The site on this IPExxxVDY family protein poses a mixed chemical problem: acidic, basic and nonpolar side chains lie alongside exposed backbone, and a 66-residue helical minibinder has to repay the cost of displacing water from whatever it covers. All structures and binding outcomes here come from computation, and none has been measured.

Target: MGMLTTHKISADLYDDSFSLIAIHCDLEDYAITYAINSTCGLYLKRMKKDLHLNENMSFSVFDWDDEMNDVYWTLISNKCEIEEEIPSVGLFENNISRRTDYLVKERKEVDYFLKVDAADETLFSQKINSINQIAKVITAYPLETQNLKSKRNLIF

Starting binder: SEELIRLGERAAAKVEERFGPEKAAFLRRRYEHILSGLARPSRIKERLKRVLAYQFGKDVVREVFN

Predicted structure:
């Protein structure tokens, strides 16, 4: 761990950062991204590099810089799956071990976060309603960031 | 741009000086991610300021951007 506590930032930056929508959905990242783009009128595209917390933990990210409205949109996976081959001795081939790591581990039930960096929050509520109308979305709701233990992982 | 590259190097150097190489490596990873996005140069600078302030403190922001 190389991160400092959340309370080192100034009051101006501490309260400002971003709005966050939690999304529960079994779709793959590209499929939920397409559905959100279609339903909400966004132009999210996969970033060239995933978000890396360390060498082994990477999370897919889709973003869109909406210059007309001065809003920056980011969809990010909360989960990454890691496969490891465990060498075995003797007659058996290597075993496969799988584990799931989380961007925000205190909220393992969330599949995706939609991050919104904007001065005007009026569009936020409209997008939540639109996302909840996507057939394969179980639920979407605003998530307060002030008390997330893993909030620093969302500062990018 | 060369300006953004130099900014990243200055930020990483300052973080390394004050917090050590592991923290500087963390900053470099975050900046590489920020640079890979679709964001405008002005937004890239804003995101770097946010990362520096939140992770390392407001005085680090002033040292890097002043």
């Amino acid at each position: 761990m190389g991160m400092l506590t959340t309370h080192k930032i100034s009051a101006d930056l501490y309260d400002d950062s971003f709005s966050l929508i939690a999304i529960h959905c079994d779709l793959e990242d590209y499929a939920i991204t397409y559905a959100i783009n279609s339903t909400c009128g966004l132009y999210l595209k996969r970033m060239k590099k995933d978000l890396h917390l360390n060498e082994n933990m990477s999370f897919s990210v889709f973003d869109w810089d909406d210059e007309m409205n001065d809003v920056y949109w980011t969809l990010i996976s909360n989960k990454c799956e890691i496969e490891e081959e465990i060498p075995s001795v003797g007659l058996f081939e290597n075993n496969i071990s799988r584990r799931t790591d989380y961007l925000v581990k205190e909220r393992k039930e969330v599949d995706y976060f939609l991050k919104v960096d904007a001065a005007d929050e009026t569009l936020f509520s409209q997008k939540i309603n639109s996302i909840n109308q996507i057939a394969k979305v179980i639920t979407a709701y605003p998530l307060e960031t002030q008390n997330l233990k893993s909030k620093r992982n969302l500062i990018f | 741009s060369e300006e953004l590259i130099r900014l990243g190097e200055r930020a990483a150097a300052k973080v390394e000086e004050r917090f050590g190489p592991e923290k500087a490596a963390f900053l470099r990873r975050r900046y590489e991610h920020i640079l890979s996005g679709l964001a405008r140069p002005s937004r890239i600078k804003e995101r770097l300021k946010r990362v520096l302030a939140y992770q390392f403190g407001k005085d680090v922001v002033r040292e890097v951007f002043n």

Each round mutates the reference, meaning the best design so far. Residues belong to the binder unless marked as the target's.

## Round 1

Problem: What follows from R to F at position 30, E to L at 32 and R to K at 50?

Solution: The variant underperforms in silico and is dropped. In the reference, R30 hydrogen-bonds to the backbone of target I155, while E32 and R50 form salt bridges with target K49 and D117, respectively. Losing polar contacts may be costly, but the variant cannot be placed reliably, and no single mutation can be blamed.

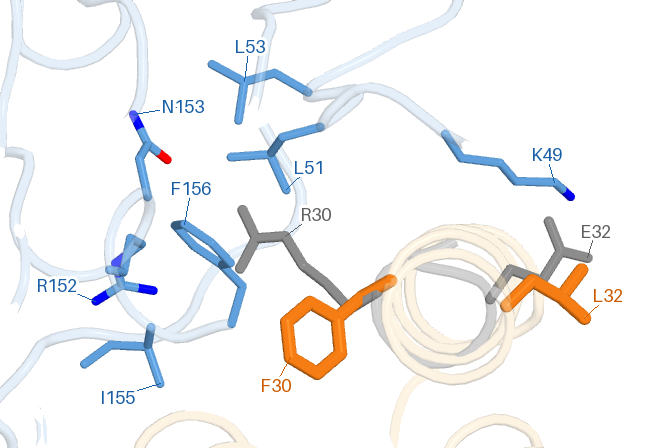
Overlay of R to F at 30 and E to L at 32 near target K49, I155 and F156, with old side chains gray, new ones orange and target residues blue. Only one of the repeated predictions is pictured each time, with dashes for its possible hydrogen bonds; the text follows the consensus of the predictions, so the two can differ.

## Round 2

Problem: How does H to L at position 33, in helix 2, fare?

Solution: It outperforms the reference by a wide margin in silico and replaces it. H33 lies against target M47, L51, V61 and F156 and hydrogen-bonds to the backbone of target K49 and D50. L33 gives up those bonds but keeps most of the packing, suggesting that this greasy patch prefers a nonpolar occupant.

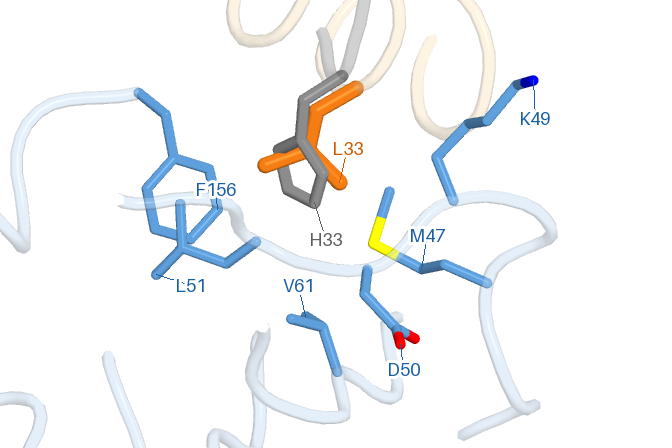
H to L at 33 among target M47, L51 and F156.

## Round 3

Problem: What about L to S at position 33?

Solution: This is computed to be strongly unfavorable, so L33 stays. No dependable binding geometry emerges. A small hydroxyl-bearing side chain probably cannot cover target M47, L51 and F156 as L33 does.

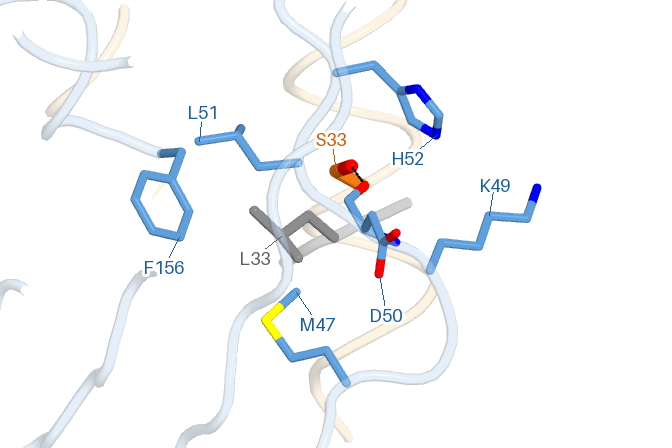
L to S at 33 near target M47, L51 and F156.

## Round 4

Problem: How do R to H at position 29, R to P at 43 and R to L at 47 act together?

Solution: They underperform badly in silico and are discarded. The variant's placement is uncertain, but it lacks the charges that pair R43 with target D70 and R47 with target D117. Proline may also distort helix 3, and R29's contact with target H52 may suffer. These effects cannot be separated.

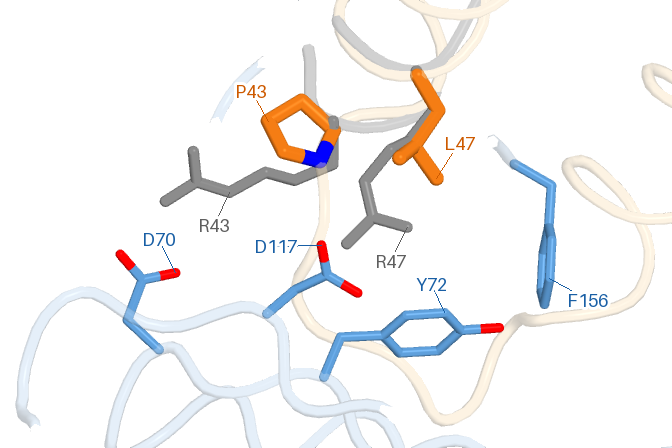
Overlay of R to P at 43 and R to L at 47 near target D70, Y72 and D117.

## Round 5

Problem: What does R to K at position 47, in helix 3, do?

Solution: The mutation is computed to be favorable and enters the reference. K47 still touches target Y72 and hydrogen-bonds to the backbone of target F156. It loses the salt bridge to target D117 and remains near the like charge of target K115, so the contacts do not readily explain the gain.

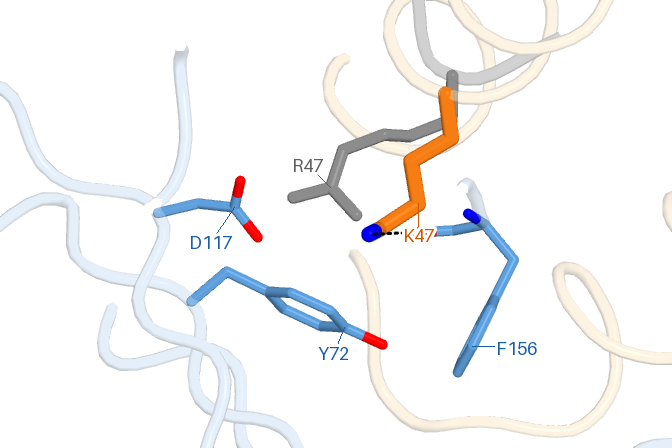
R to K at 47 beside target Y72, D117 and F156.

## Round 6

Problem: What comes of R to Q at position 18, R to K at 40 and Q to L at 55?

Solution: In silico, the combination greatly underperforms and is not kept. The binder sits differently, and loop residue 40 exchanges salt bridges with target D65 and D70 for a glancing contact with target D12. Positions 18 and 55 make little or no contact either way, though their influence cannot be excluded.

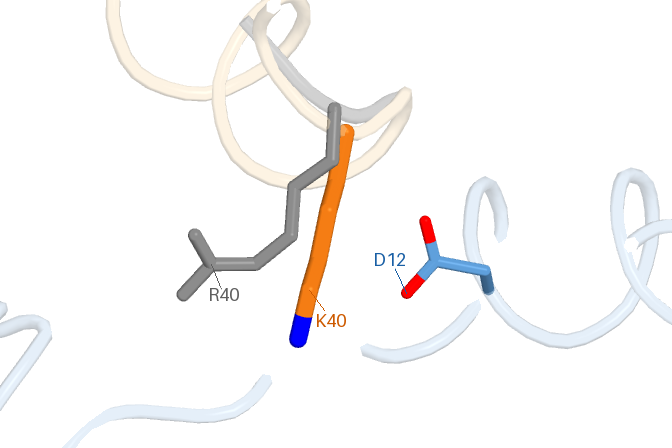
Overlay of R to K at 40 near target D12.

## Round 7

Problem: How does the loop respond to A to I at position 39?

Solution: The change is computed to be highly unfavorable, and A39 remains. I39 adds contact with target D65 to that with target Y72, but neighboring L38 loses its packing and backbone hydrogen bond with target D63. The branched side chain may push the loop out of position.

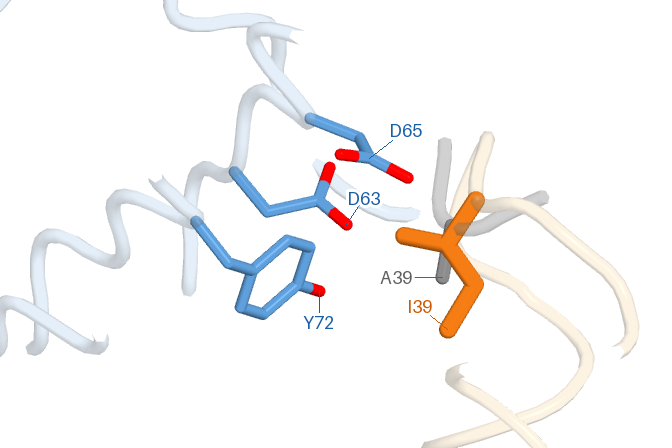
A to I at 39 beside target D63, D65 and Y72.

## Round 8

Problem: What is the effect of E to I at position 46, in helix 3?

Solution: It underperforms severely in silico and is set aside. E46 has no consistent partner, whereas I46 rests against target Y72, D117 and A118 in a different binding arrangement. New nonpolar surface may draw the binder away from its earlier fit.

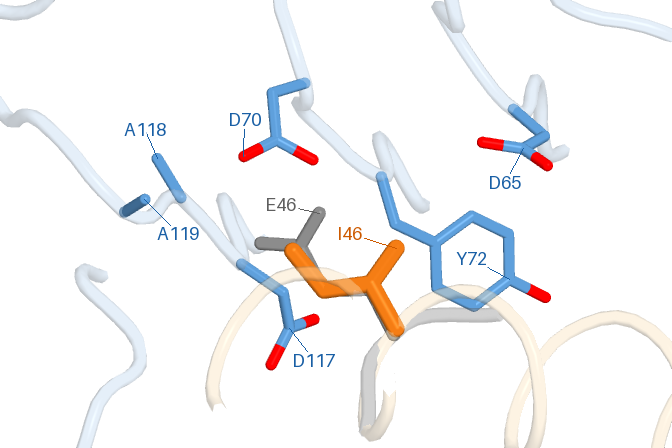
Overlay of E to I at 46 near target Y72, D117 and A118.

## Round 9

Problem: How does L to F at position 33 compare?

Solution: It is computed to be roughly neutral, leaving L33 in place. The ring covers the same patch and also reaches target V61, while R30 loses contact with target R152 and F156. Gains and losses plausibly cancel.

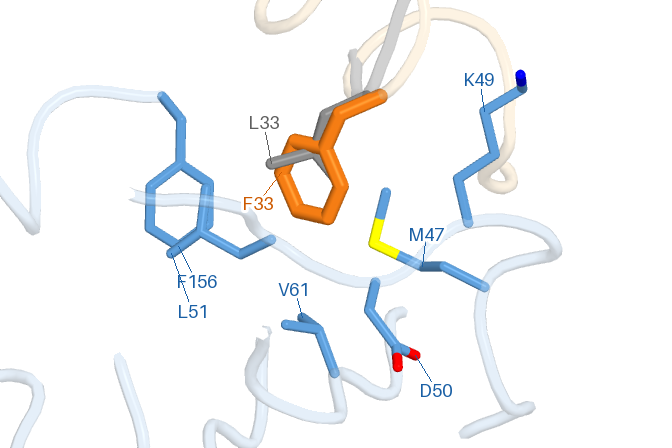
L to F at 33 among target M47, V61 and F156.

## Round 10

Problem: What happens with A to Y at position 39, R to F at 43 and K to V at 58?

Solution: The set is computed to be very unfavorable and is dropped. No trustworthy complex is predicted. F43 cannot reproduce R43's salt bridges with target D65 and D70, and Y39 may crowd the loop, but neither is separable from the helix 4 mutation at 58.

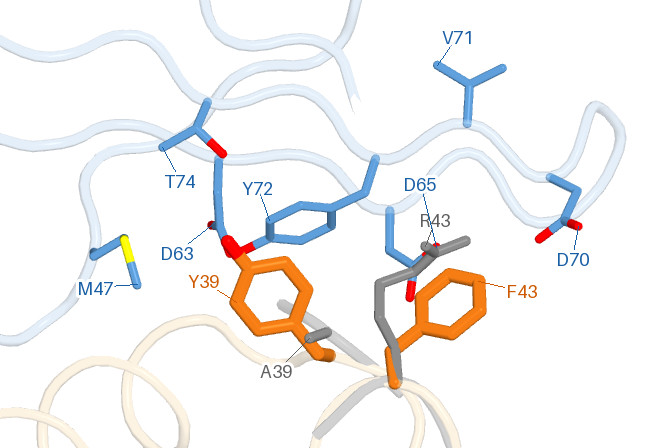
Overlay of A to Y at 39 and R to F at 43 near target D65, D70 and Y72.

## Round 11

Problem: Where does L to W at position 33 lead?

Solution: W33 underperforms L33 heavily in silico and is rejected. It reaches the nonpolar patch and, like H33, hydrogen-bonds to the backbone of target K49 and D50. However, R30 loses its bonds to the backbone of target R152 and I155, suggesting that the larger ring disturbs the seating of helix 2.

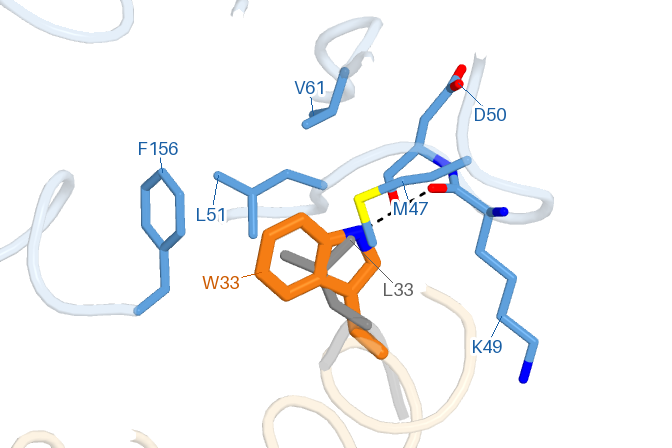
L to W at 33 beside target K49, D50 and F156.

## Round 12

Problem: What results from R to A at position 29, in helix 2?

Solution: The designs are about level in silico, and the reference stands. A29 loses R29's contact with target H52, which apparently contributes little.

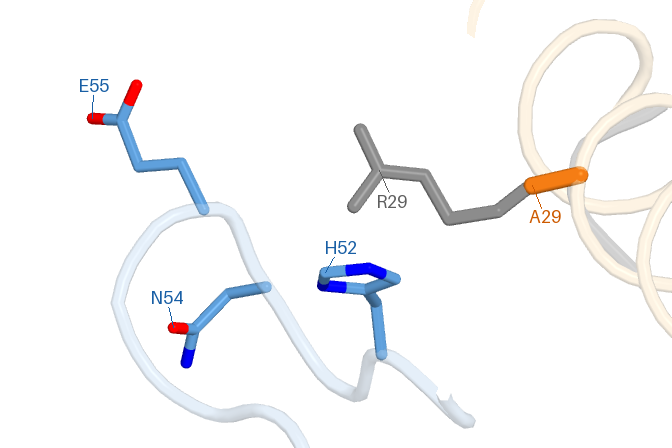
R to A at 29 near target H52 and N54.

## Round 13

Problem: How do L to N at position 38, K to R at 47 and Q to N at 55 fare?

Solution: Together they outperform the reference in silico, and all are carried forward. N38 keeps the loop's backbone bond to target D63 and adds side-chain hydrogen bonds to that residue and the backbone of target K45. R47 regains the salt bridge with target D117, and N55 hydrogen-bonds to target R152, which Q55 only grazes. Better polar pairing is a plausible cause, but no mutation earns individual credit, especially as K47 outperforms R47 in round 5.

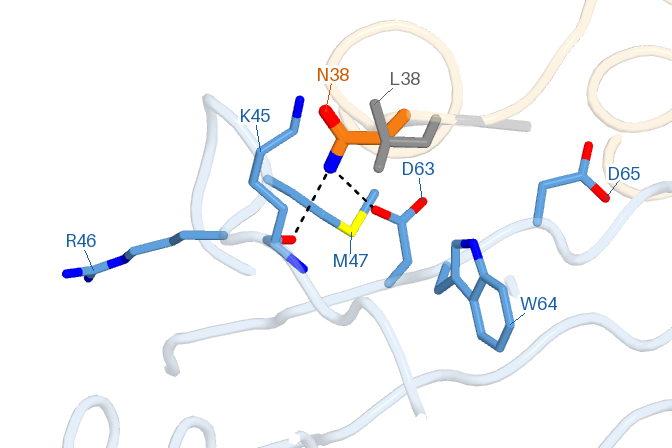
L to N at 38 beside target K45 and D63.

## Round 14

Problem: What does R to S at position 40, in the loop, do?

Solution: The computed effect is about neutral, so R40 stays. S40 loses the salt bridges to target D65 and D70, yet bonds to target D65 through its backbone and hydroxyl. Hydrogen bonding seems able to substitute for charge here.

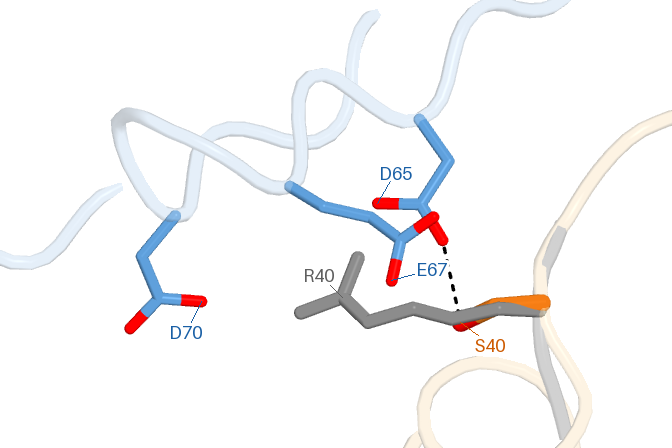
R to S at 40 beside target D65, E67 and D70.

## Round 15

Problem: What about V to L at position 51, in helix 3?

Solution: It roughly ties in silico, and V51 is retained. The longer side chain only brushes target I155, while R30 gains contact with target L51, perhaps compensating.

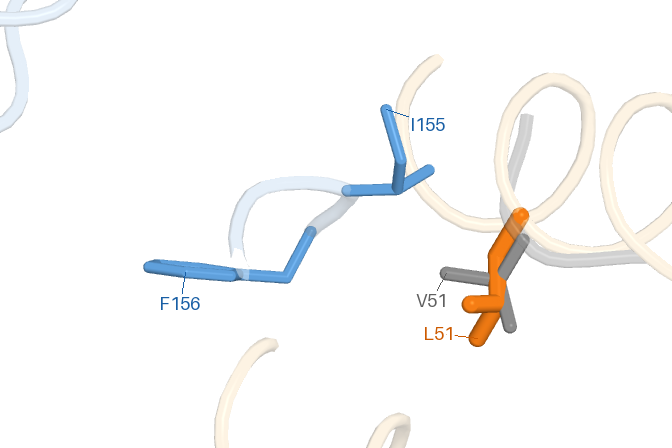
V to L at 51 near target I155 and F156.

## Round 16

Problem: How does K to Y at position 58, in helix 4, perform?

Solution: It is computed to be sharply unfavorable and is discarded. K58 has no lasting contact, but Y58 settles on target M47, L51, V61 and F156 as the binder shifts, and S36 loses its backbone bond to target K48. The ring may compete for the patch that L33 covers.

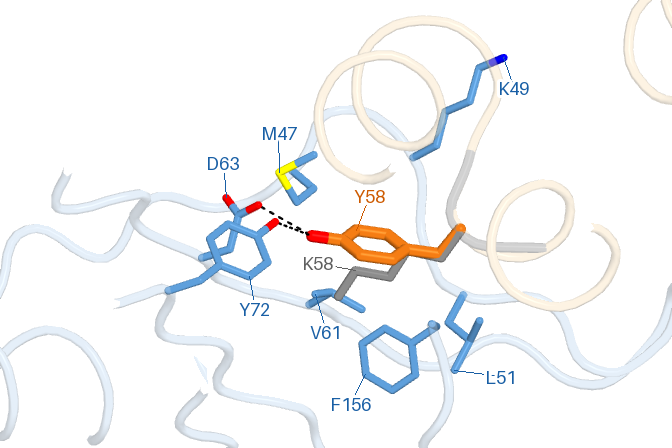
Overlay of K to Y at 58 near target M47, L51, V61 and F156.

## Round 17

Problem: What follows from E to Y at position 32, I to Y at 34 and N to S at 38?

Solution: This variant underperforms by far in silico, leaving the reference unchanged. Y32 touches target K49 without E32's salt bridge, Y34 still meets target F156, and S38 holds target D63 but loses target K45. R30 also loses its bonds to the target backbone. Weaker polar anchoring may be responsible, though each mutation's share is unknown.

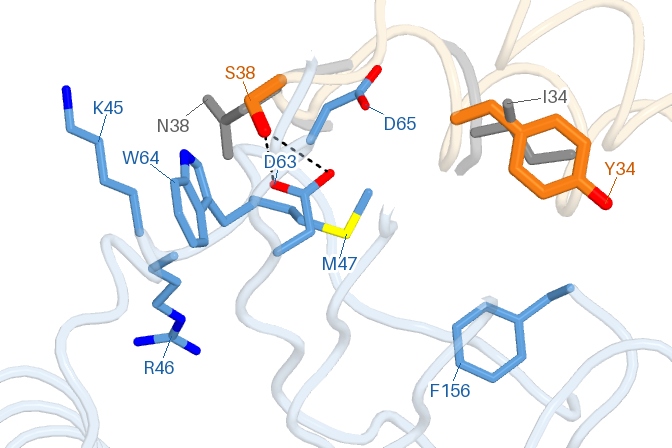
N to S at 38 and I to Y at 34 near target K45, D63 and F156.

## What the target wants

The best design, from round 13, far outperforms the start in silico. It carries H to L at position 33, L to N at 38 and Q to N at 55, with position 47 back at R.

Final binder: SEELIRLGERAAAKVEERFGPEKAAFLRRRYELILSGNARPSRIKERLKRVLAYNFGKDVVREVFN

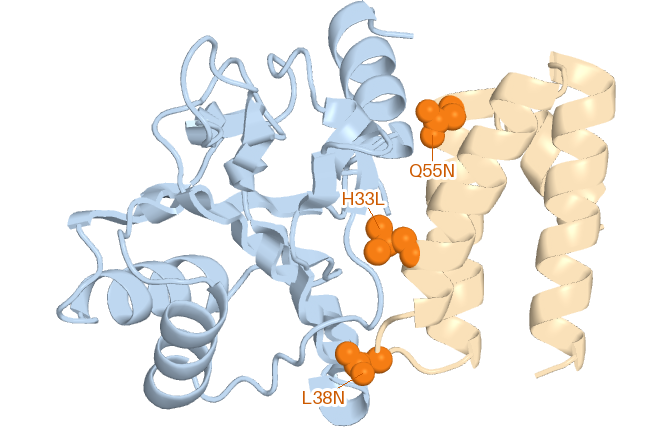
The final complex, with the target pale blue, the binder pale orange and side chains that differ from the start as orange spheres.

The predictions most clearly favor a nonpolar residue, L or F, at position 33 against target M47, L51 and F156, rather than polar S or H or bulky W. Nearby, I34 also meets target F156, and R30 bonds to the target backbone.

Around this core, the favored design supplies polar partners: N38 for target K45 and D63, R43 for target D65 and D70, R50 for target D117, and N55 for target R152. These positions are tested only in combination. Position 47 suits K or R, position 40 accepts R or S, and positions 29 and 51 tolerate the mutations tried.

The predictions also favor keeping position 39 small and avoiding large hydrophobic side chains at 46 and 58, where new contacts come with a displaced binder.